Reading a nanobody interface, substitution by substitution

A phenylalanine sits just after a proline, where a loop turns into a helix, in the target of this exercise, a DUF1398 family protein from Bacillaceae. The binder is a nanobody of 126 residues. All structures and outcomes here are computed, with each change judged from a predicted interface and nothing measured.

Target sequence: MLDELSQRGINEYEIEVATGQATYKGVYKEFKTDSQVNLVVSDNFNRKKVLAAIANISLPFLAFLQEIAEAGIVSYRVLIQEKKVLYLGARGEEIEEQLKI

Starting nanobody: QVQLVESGGGLVQPGGSLRLSCAASGSFNIYYVHGWYRQAPGKQRELVAHISNERKIYYADSVKGRFTISRDNAKNTVYLQMNSLKPEDTAVYYCNEEPSKERYEVLIAPPPLFSWGQGTQVTVSS

Predicted structure:
């Protein structure tokens, strides 16, 4: 899947945590999916809770979104070429996950 | 997308049991987990249990020891056996299919268009 998106010219995508909406960004194109959920993102950033959710690699996607929403993450970006994820809090907090793929 | 049909909900007294079924319209995707969420009034939908194609199983702490998830690949059906039911188990239970974070590193995990059924109501009350 990551390799397939890169072959199509998609360099990154961003997930809005409250809605599950994805925005795919390529060199020449950008498109968005529909909103699928309505989660409340906490006003309180909790770094330990974010790291715990990241470490729980078997969480289903919605459960993962719920955990990071409760930990104060508003969005995350997957940087396909760099194979990393940047998690963003509302006040500029940032956590980086290096994908082991 | 796979269509999912839930059944088995109902009204039961505390301490009772129910078995929920989730029949899928096609073969299970080997890169997805299948399982159950629940939503009580005024609350967010919460994970109850999931089972992967490799039969790796997860339970919410609130249901461990009381609920058992299983699946029948020949029937494309996932089951949730709910024992020792409590009033706090009252909710609409939803079956779903979604990518796991473990598969996330092999697959792009954009939020898929989830296949949710309409849900099945479970009410635990005297």
């Amino acid at each position: 899947m990551l390799d397939e998106l890169s072959q199509r010219g998609i360099n990154e995508y961003e997930i809005e945590v409250a809605t599950g909406q994805a925005t795919y960004k390529g060199v020449y194109k950008e498109f968005k999916t529909d909103s699928q959920v309505n989660l409340v993102v906490s006003d309180n950033f909790n770094r330990k809770k974010v790291l715990a959710a990241i470490a729980n690699i078997s969480l289903p996607f919605l459960a993962f979104l719920q955990e990071i929403a409760e930990a104060g993450i508003v969005s995350y970006r997957v940087l396909i070429q760099e194979k990393k994820v940047l998690y963003l809090g509302a006040r500029g907090e940032e956590i980086e996950e290096q994908l082991k793929i | 997308q796979v269509q999912l049909v839930e059944s088995g909900g109902g009204l039961v007294q505390p301490g009772g049991s129910l078995r929920l079924s989730c029949a899928a319209s096609g073969s299970f995707n080997i890169y997805y987990v299948h399982g159950w969420y629940r939503q009580a009034p005024g609350k967010q939908r919460e994970l109850v249990a999931h089972i992967s194609n490799e039969r790796k199983i997860y339970y919410a702490d609130s249901v461990k020891g009381r609920f058992t998830i299983s699946r029948d690949n020949a029937k494309n059906t996932v089951y949730l056996q709910m024992n020792s039911l409590k009033p706090e188990d009252t909710a609409v239970y939803y079956c779903n299919e979604e990518p796991s974070k473990e598969r996330y590193e092999v697959l792009i995990a954009p939020p898929p268009l989830f296949s949710w059924g309409q849900g099945t109501q479970v009410t635990v009350s005297s």

Numbering runs sequentially along each chain, without an antibody scheme. Substitutions are always in the binder, and the residues they touch are the target's. Each design is made from, and compared with, the best so far, called the working design. At first this is the starting nanobody, which has no reliably predicted position on the target.

What does S100L/E102I/F114T do to the binder's CDR3 loop, where no contacts can yet be assigned? Computed binding goes down. The variant also lacks a dependable placement, so contacts cannot explain the loss, and the start remains the working design.

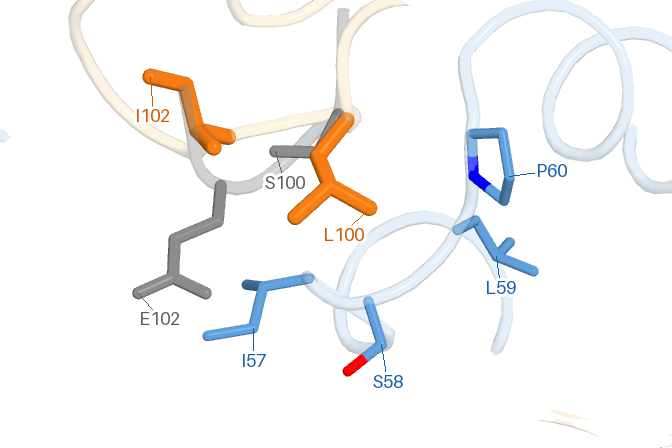
S100L/E102I near target I57, S58, L59 and P60, with old side chains gray, new ones orange and target residues blue. Here and below, any dashes link polar atoms that lie close in one sampled model; only those that persist from model to model count as bonds in the text.

What about P111D alone, which trades a rigid CDR3 proline with no known partner for an acid? It is predicted to be neutral. The binding position is still unresolved, and the substitution is not kept.

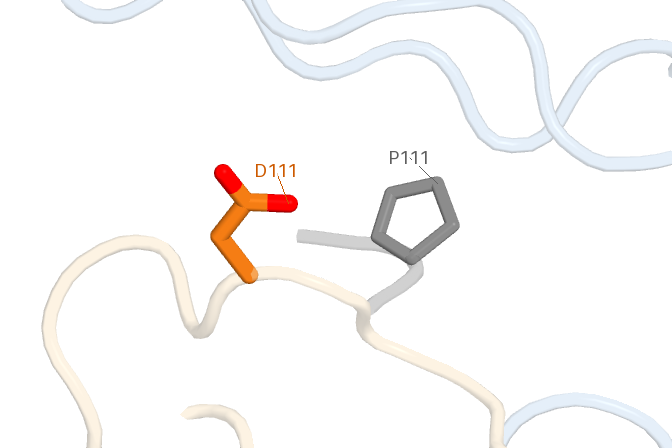
P111D, with the old binder laid onto the new pose and no target residue close enough to draw.

How does H50W/K56R/I108T fare, changing two CDR2 residues and one in CDR3, all without assignable contacts? Predicted affinity stays about the same. No clear binding mode emerges, and the working design is unchanged.

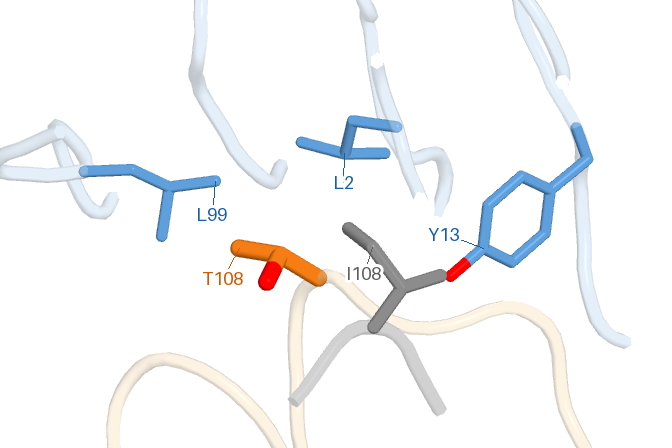
I108T near target L2, Y13 and L99, with the old binder laid onto the new pose.

What if P111D/P112G/L113F rewrites three consecutive CDR3 residues, again with no established partners? This is predicted to boost binding greatly, and it becomes the working design. A defined complex appears: F113 rests against target I15 and F61, and its backbone hydrogen-bonds to Q36. D111 grazes target T33, while G112 grazes T33 and Q36. Removing prolines may free the loop to bring an aromatic ring to a hydrophobic patch. P111D alone was neutral, so the other changes probably matter, but their shares cannot be separated.

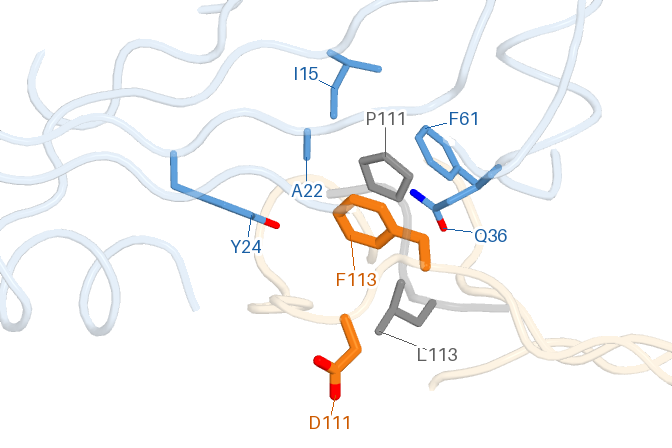
L113F and P111D with target I15, A22, Y24, Q36 and F61, the old binder laid onto the new pose.

Next comes P99D/Y104M/F113Y. Binder P99 lies against target F61, backbone bonded to backbone, Y104 contacts F61, F64 and Y76 and hydrogen-bonds to Y13 and Y76, and F113 meets I15, F61 and Q36. What follows? Predicted affinity decreases sharply, and the design is dropped. The complex loses its definition. All three positions adjoined target F61, so adding charge and a hydroxyl around that ring may be costly.

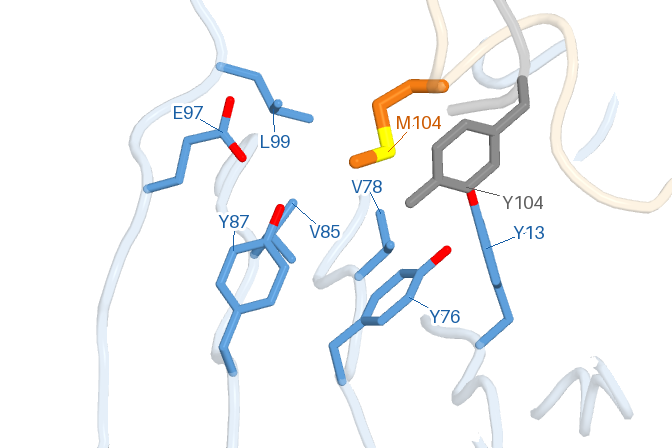
Y104M among target Y13, Y76, V78, V85, Y87, E97 and L99.

How does P99Y/S100H/F113L compare, given that P99 and F113 both touch target F61 and S100 sits against S58? It is expected to be a much weaker binder and is set aside. No reliable placement remains. Larger side chains at 99 and 100 may crowd the target loop, while 113 loses its ring.

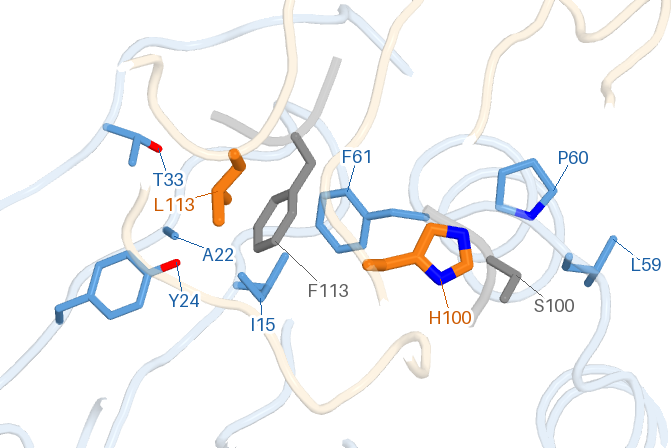
F113L and S100H with target I15, A22, Y24, T33, L59, P60 and F61.

In E98V/I108V/F113I, the old E98 lies on target P60 and hydrogen-bonds to the backbone of F61 and L62, I108 touches E4 and L5, and F113 touches I15, F61 and Q36. What is the effect? Computed binding goes down steeply, so nothing is kept. The binder's position becomes uncertain. An acid suits the exposed backbone NH groups at the start of a helix, and valine cannot accept those bonds, though its partners here may share the blame.

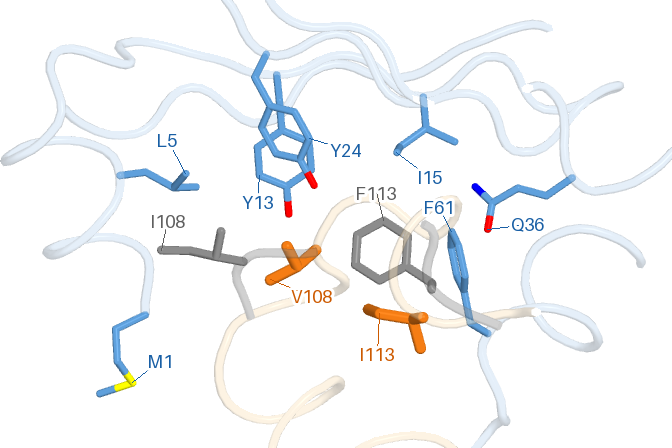
I108V and F113I with target M1, L5, Y13, I15, Y24, Q36 and F61, the variant laid onto the earlier pose.

What does V33T do in CDR1, where valine rests against target P60? It is predicted to be beneficial and joins the working design. Threonine keeps that contact, and binder Y31 now reaches target M1. The similar branched shape probably preserves the fit, but no new hydrogen bond to the target explains the gain.

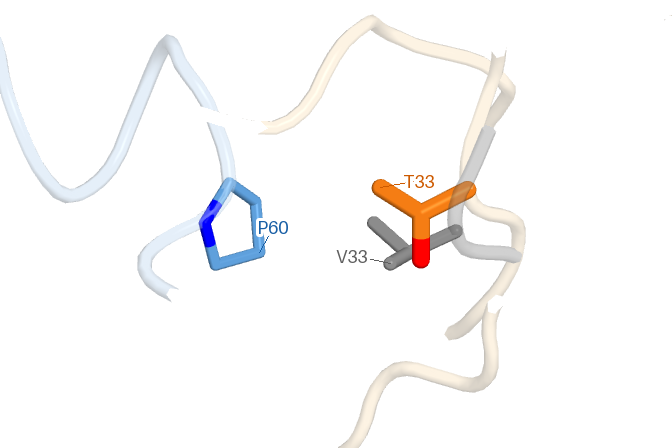
V33T beside target P60.

Consider K101G/F113Y/F114G. Binder K101 lies along target I54, I57 and F64, pairs backbones with L59 and forms a salt bridge with E97. F113 now touches A22, F61 and Q36, and F114 nestles among Q36, V37, F61 and L62. How does it fare? It is predicted to diminish binding greatly and is discarded. No trustworthy complex remains, plausibly because the glycines remove both a charge pair and much hydrophobic surface.

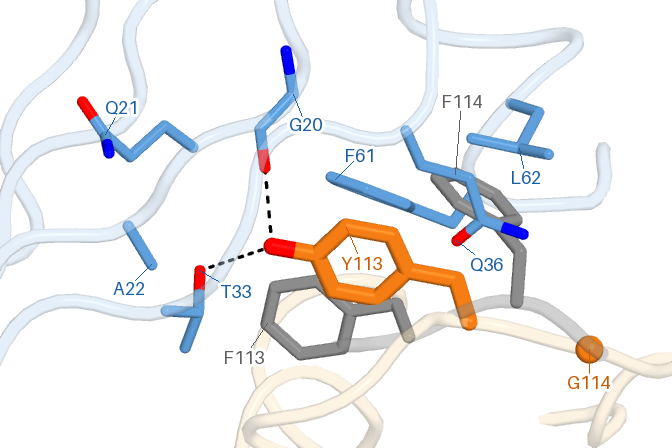
F113Y and F114G with target G20, Q21, A22, T33, Q36, F61 and L62.

What happens with Y31K/P99F/P110A, when Y31 touches target M1, P99 adjoins F61 and P110 rests on F31? Predicted affinity decreases greatly, and the working design stands. The placement is again unreliable. Proline restricts the backbone, so losing two may loosen CDR3, although the new lysine could also contribute.

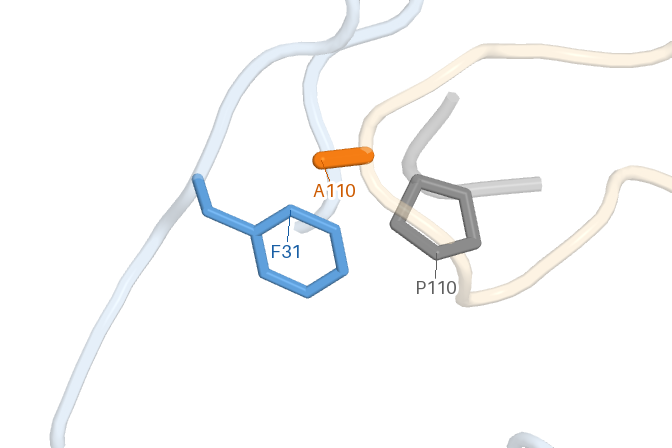
P110A beside target F31.

S100G/I108Y/F114I alters a serine that skims target residues I57 to F61, an isoleucine against L5 and R8, and the phenylalanine among Q36, V37, F61 and L62. Which way does it go? Computed binding goes down, and the design is not adopted. G100 still skims the loop and Y108 keeps the same partners. I114 retains F61 and makes a backbone hydrogen bond to Q36, but loses V37 and L62. Binder H50 gains a bond to target S58, while binder E102 loses its backbone bond to I57. Isoleucine probably fills the site at 114 less well.

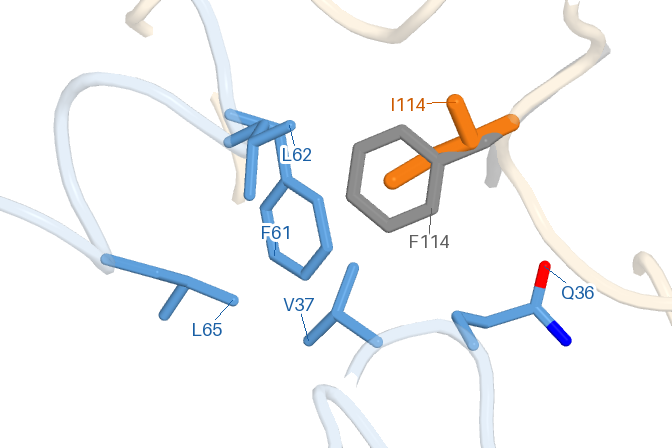
F114I with target Q36, V37, F61, L62 and L65.

And S100L/V106R/F114L, where S100 skims the same loop, V106 touches target M1 and F114 covers the patch around F61 and L62? This is expected to be a far weaker binder, and it is left behind. With no dependable complex, the cause is uncertain, but a long charged arginine may suit a hydrophobic contact poorly.

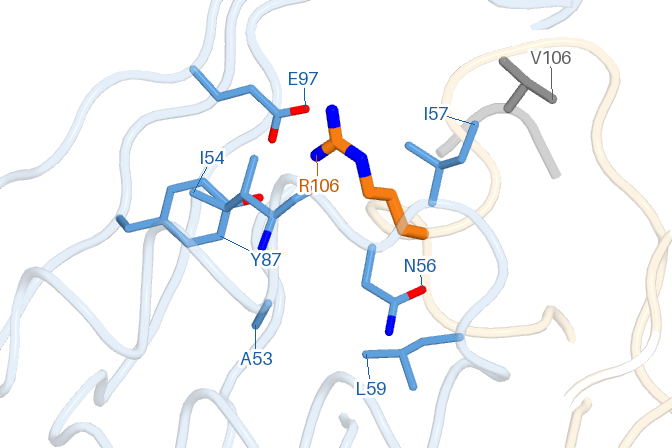
V106R with target A53, I54, N56, I57, L59, Y87 and E97, the variant laid onto the earlier pose.

What results from S100N/P110R/F113E, replacing the loop-skimming serine, the proline on target F31 and the ring against A22 and F61? It is predicted to be deleterious and is not retained. N100 settles against target S58, but R110 and E113 find no lasting partners. Binder Q44 gains target L39 and V40, and E98 gains L62, while P99 loses its close fit to F61 and F114 loses V37. Charged side chains seem poor replacements at these nonpolar contacts.

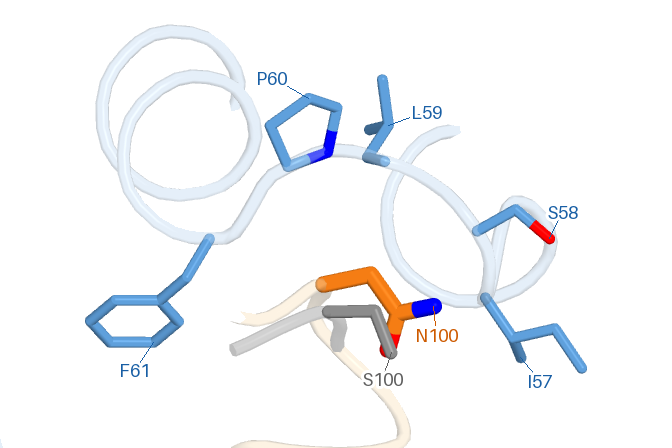
S100N with target I57, S58, L59, P60 and F61.

How about Y31S/P99L/F114I, with Y31 on target M1, and P99 and F114 both against F61? Computed binding goes down a long way, so the working design stays. S31 loses steady contact. L99 and I114 keep only backbone hydrogen bonds, to target F61 and Q36 respectively, and binder K101 and E102 lose contacts with I57. The replacements are hydrophobic yet no longer fit against F61, which suggests that shape matters.

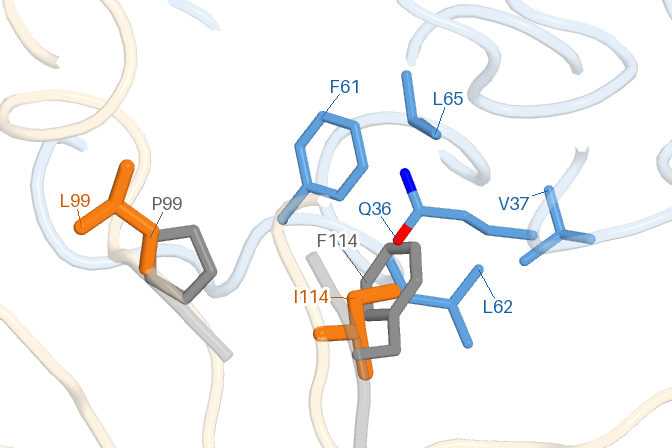
F114I and P99L with target Q36, V37, F61, L62 and L65.

In Y104H/L107Y/F114Y, the old Y104 touches target F61, F64 and Y76, L107 touches M1 and bonds through its backbone to Y24, and F114 occupies its usual patch. What do three new rings bring? They are predicted to diminish binding substantially and are rejected. H104 only brushes target Y13, Y107 only brushes Y24, and Y114 loses V37. Binder E98 gains L62, but Y31, P99 and F113 lose contacts with M1, F61 and Q36 respectively. The scattered losses suggest that CDR3 shifts.

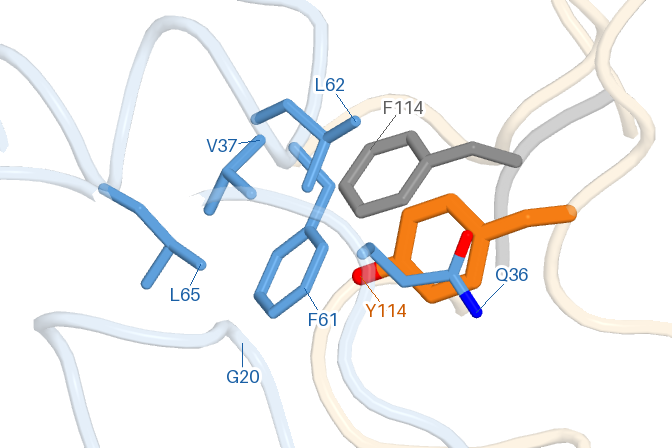
F114Y with target G20, Q36, V37, F61, L62 and L65.

What does E98D do alone, shortening the acid that lies on target P60 and bonds to the backbone of F61 and L62? Predicted affinity decreases markedly, and glutamate stays. The complex is no longer well defined. Charge is unchanged, so reach is the likely issue: one methylene less may leave the carboxylate short of the helix.

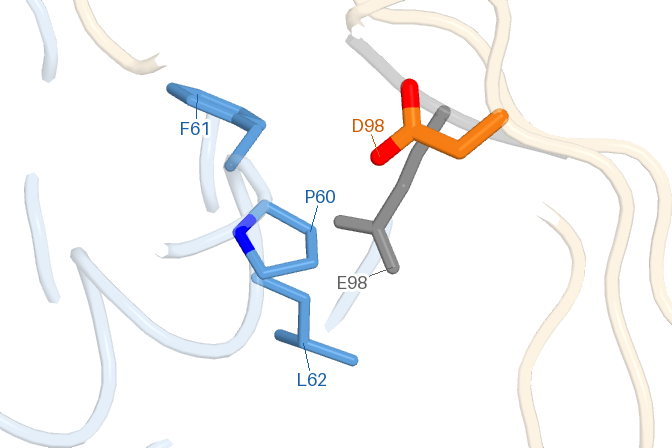
E98D with target P60, F61 and L62.

S52T/Y58N/Y104G changes two CDR2 residues, S52 with no steady partner and Y58 against target L59, and removes the CDR3 ring touching F61, F64 and Y76. What is the net effect? Computed binding goes up, making this the working design. N58 hydrogen-bonds to target N56 and S58 and lies against L59 and P60. T52 grazes S58, and G104 grazes Y13 and F61. Binder S100 closes on S58, K101 bonds to the I54 backbone, and the V106 backbone bonds to Y13. A compact amide may suit the polar loop, and glycine may let CDR3 settle, but neither is tested alone.

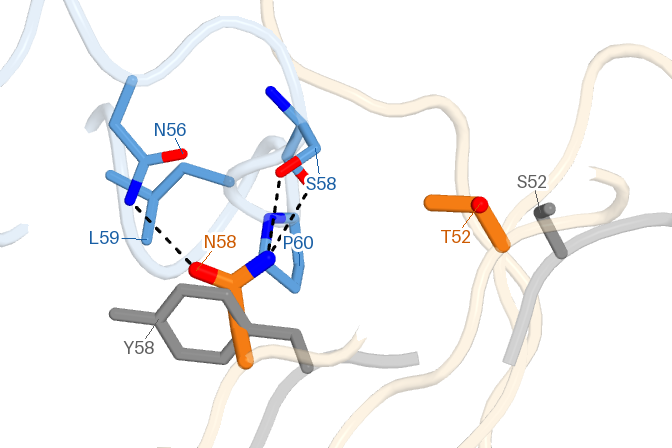
Y58N and S52T with target N56, S58, L59 and P60.

What of E98D/S100G/V106G, when E98 bonds to the start of the target helix, S100 rests on S58, and V106 touches M1 and L2 and bonds to Y13? It is predicted to be strongly deleterious and is not kept. The placement becomes unreliable. E98D alone had this effect earlier, so it may suffice here.

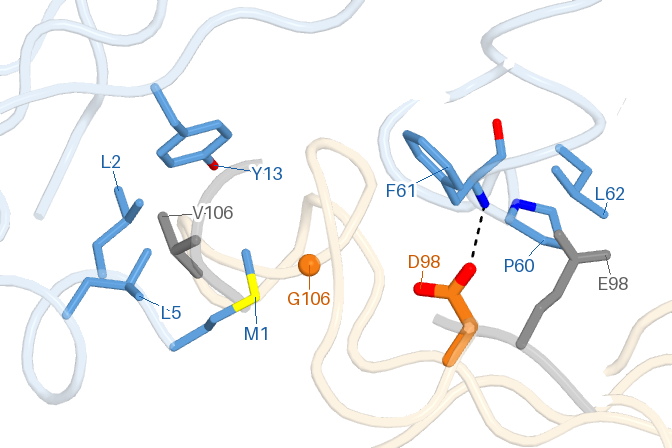
E98D and V106G with target M1, L2, L5, Y13, P60, F61 and L62.

The best design overall carries V33T/S52T/Y58N/Y104G/P111D/P112G/L113F. It is expected to be a far stronger binder than the start, with moderate confidence in the modelled interface.

Final sequence: QVQLVESGGGLVQPGGSLRLSCAASGSFNIYYTHGWYRQAPGKQRELVAHITNERKINYADSVKGRFTISRDNAKNTVYLQMNSLKPEDTAVYYCNEEPSKERGEVLIAPDGFFSWGQGTQVTVSS

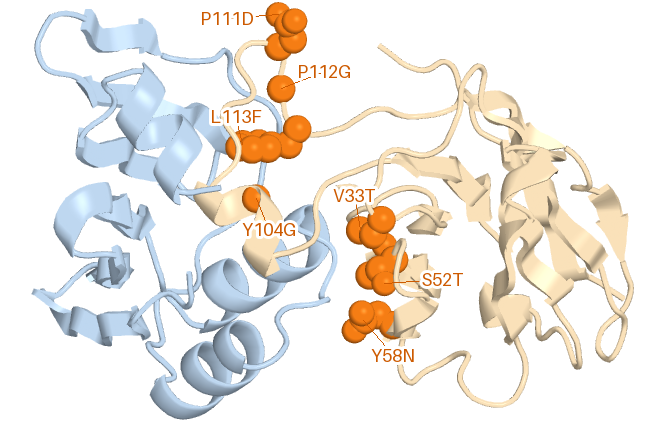
The final complex, target pale blue and binder pale orange, with side chains that differ from the start as orange spheres.

The predictions favor a binder that surrounds target P60, F61 and L62. Glutamate at binder 98 bonds to the start of that helix, proline at 99 fits against F61, and phenylalanines at 113 and 114 flank the same ring. Binder T33, Y37, L47, H50 and W116 add cover over P60 to A63. Along the preceding target loop, the favored design has a compact polar residue at 58, serine at 100 and backbone bonds from 101 and 102, with the lysine at 101 reaching target E97. Hydrophobic side chains at 106 and 108 meet the target's first residues, while 104 can do without a ring.

The predictions argue against shortening E98, replacing P99, giving up either phenylalanine, or putting charge on the nonpolar contacts. Of these warnings, only the first rests on an isolated substitution, and the others are inferred from combined changes.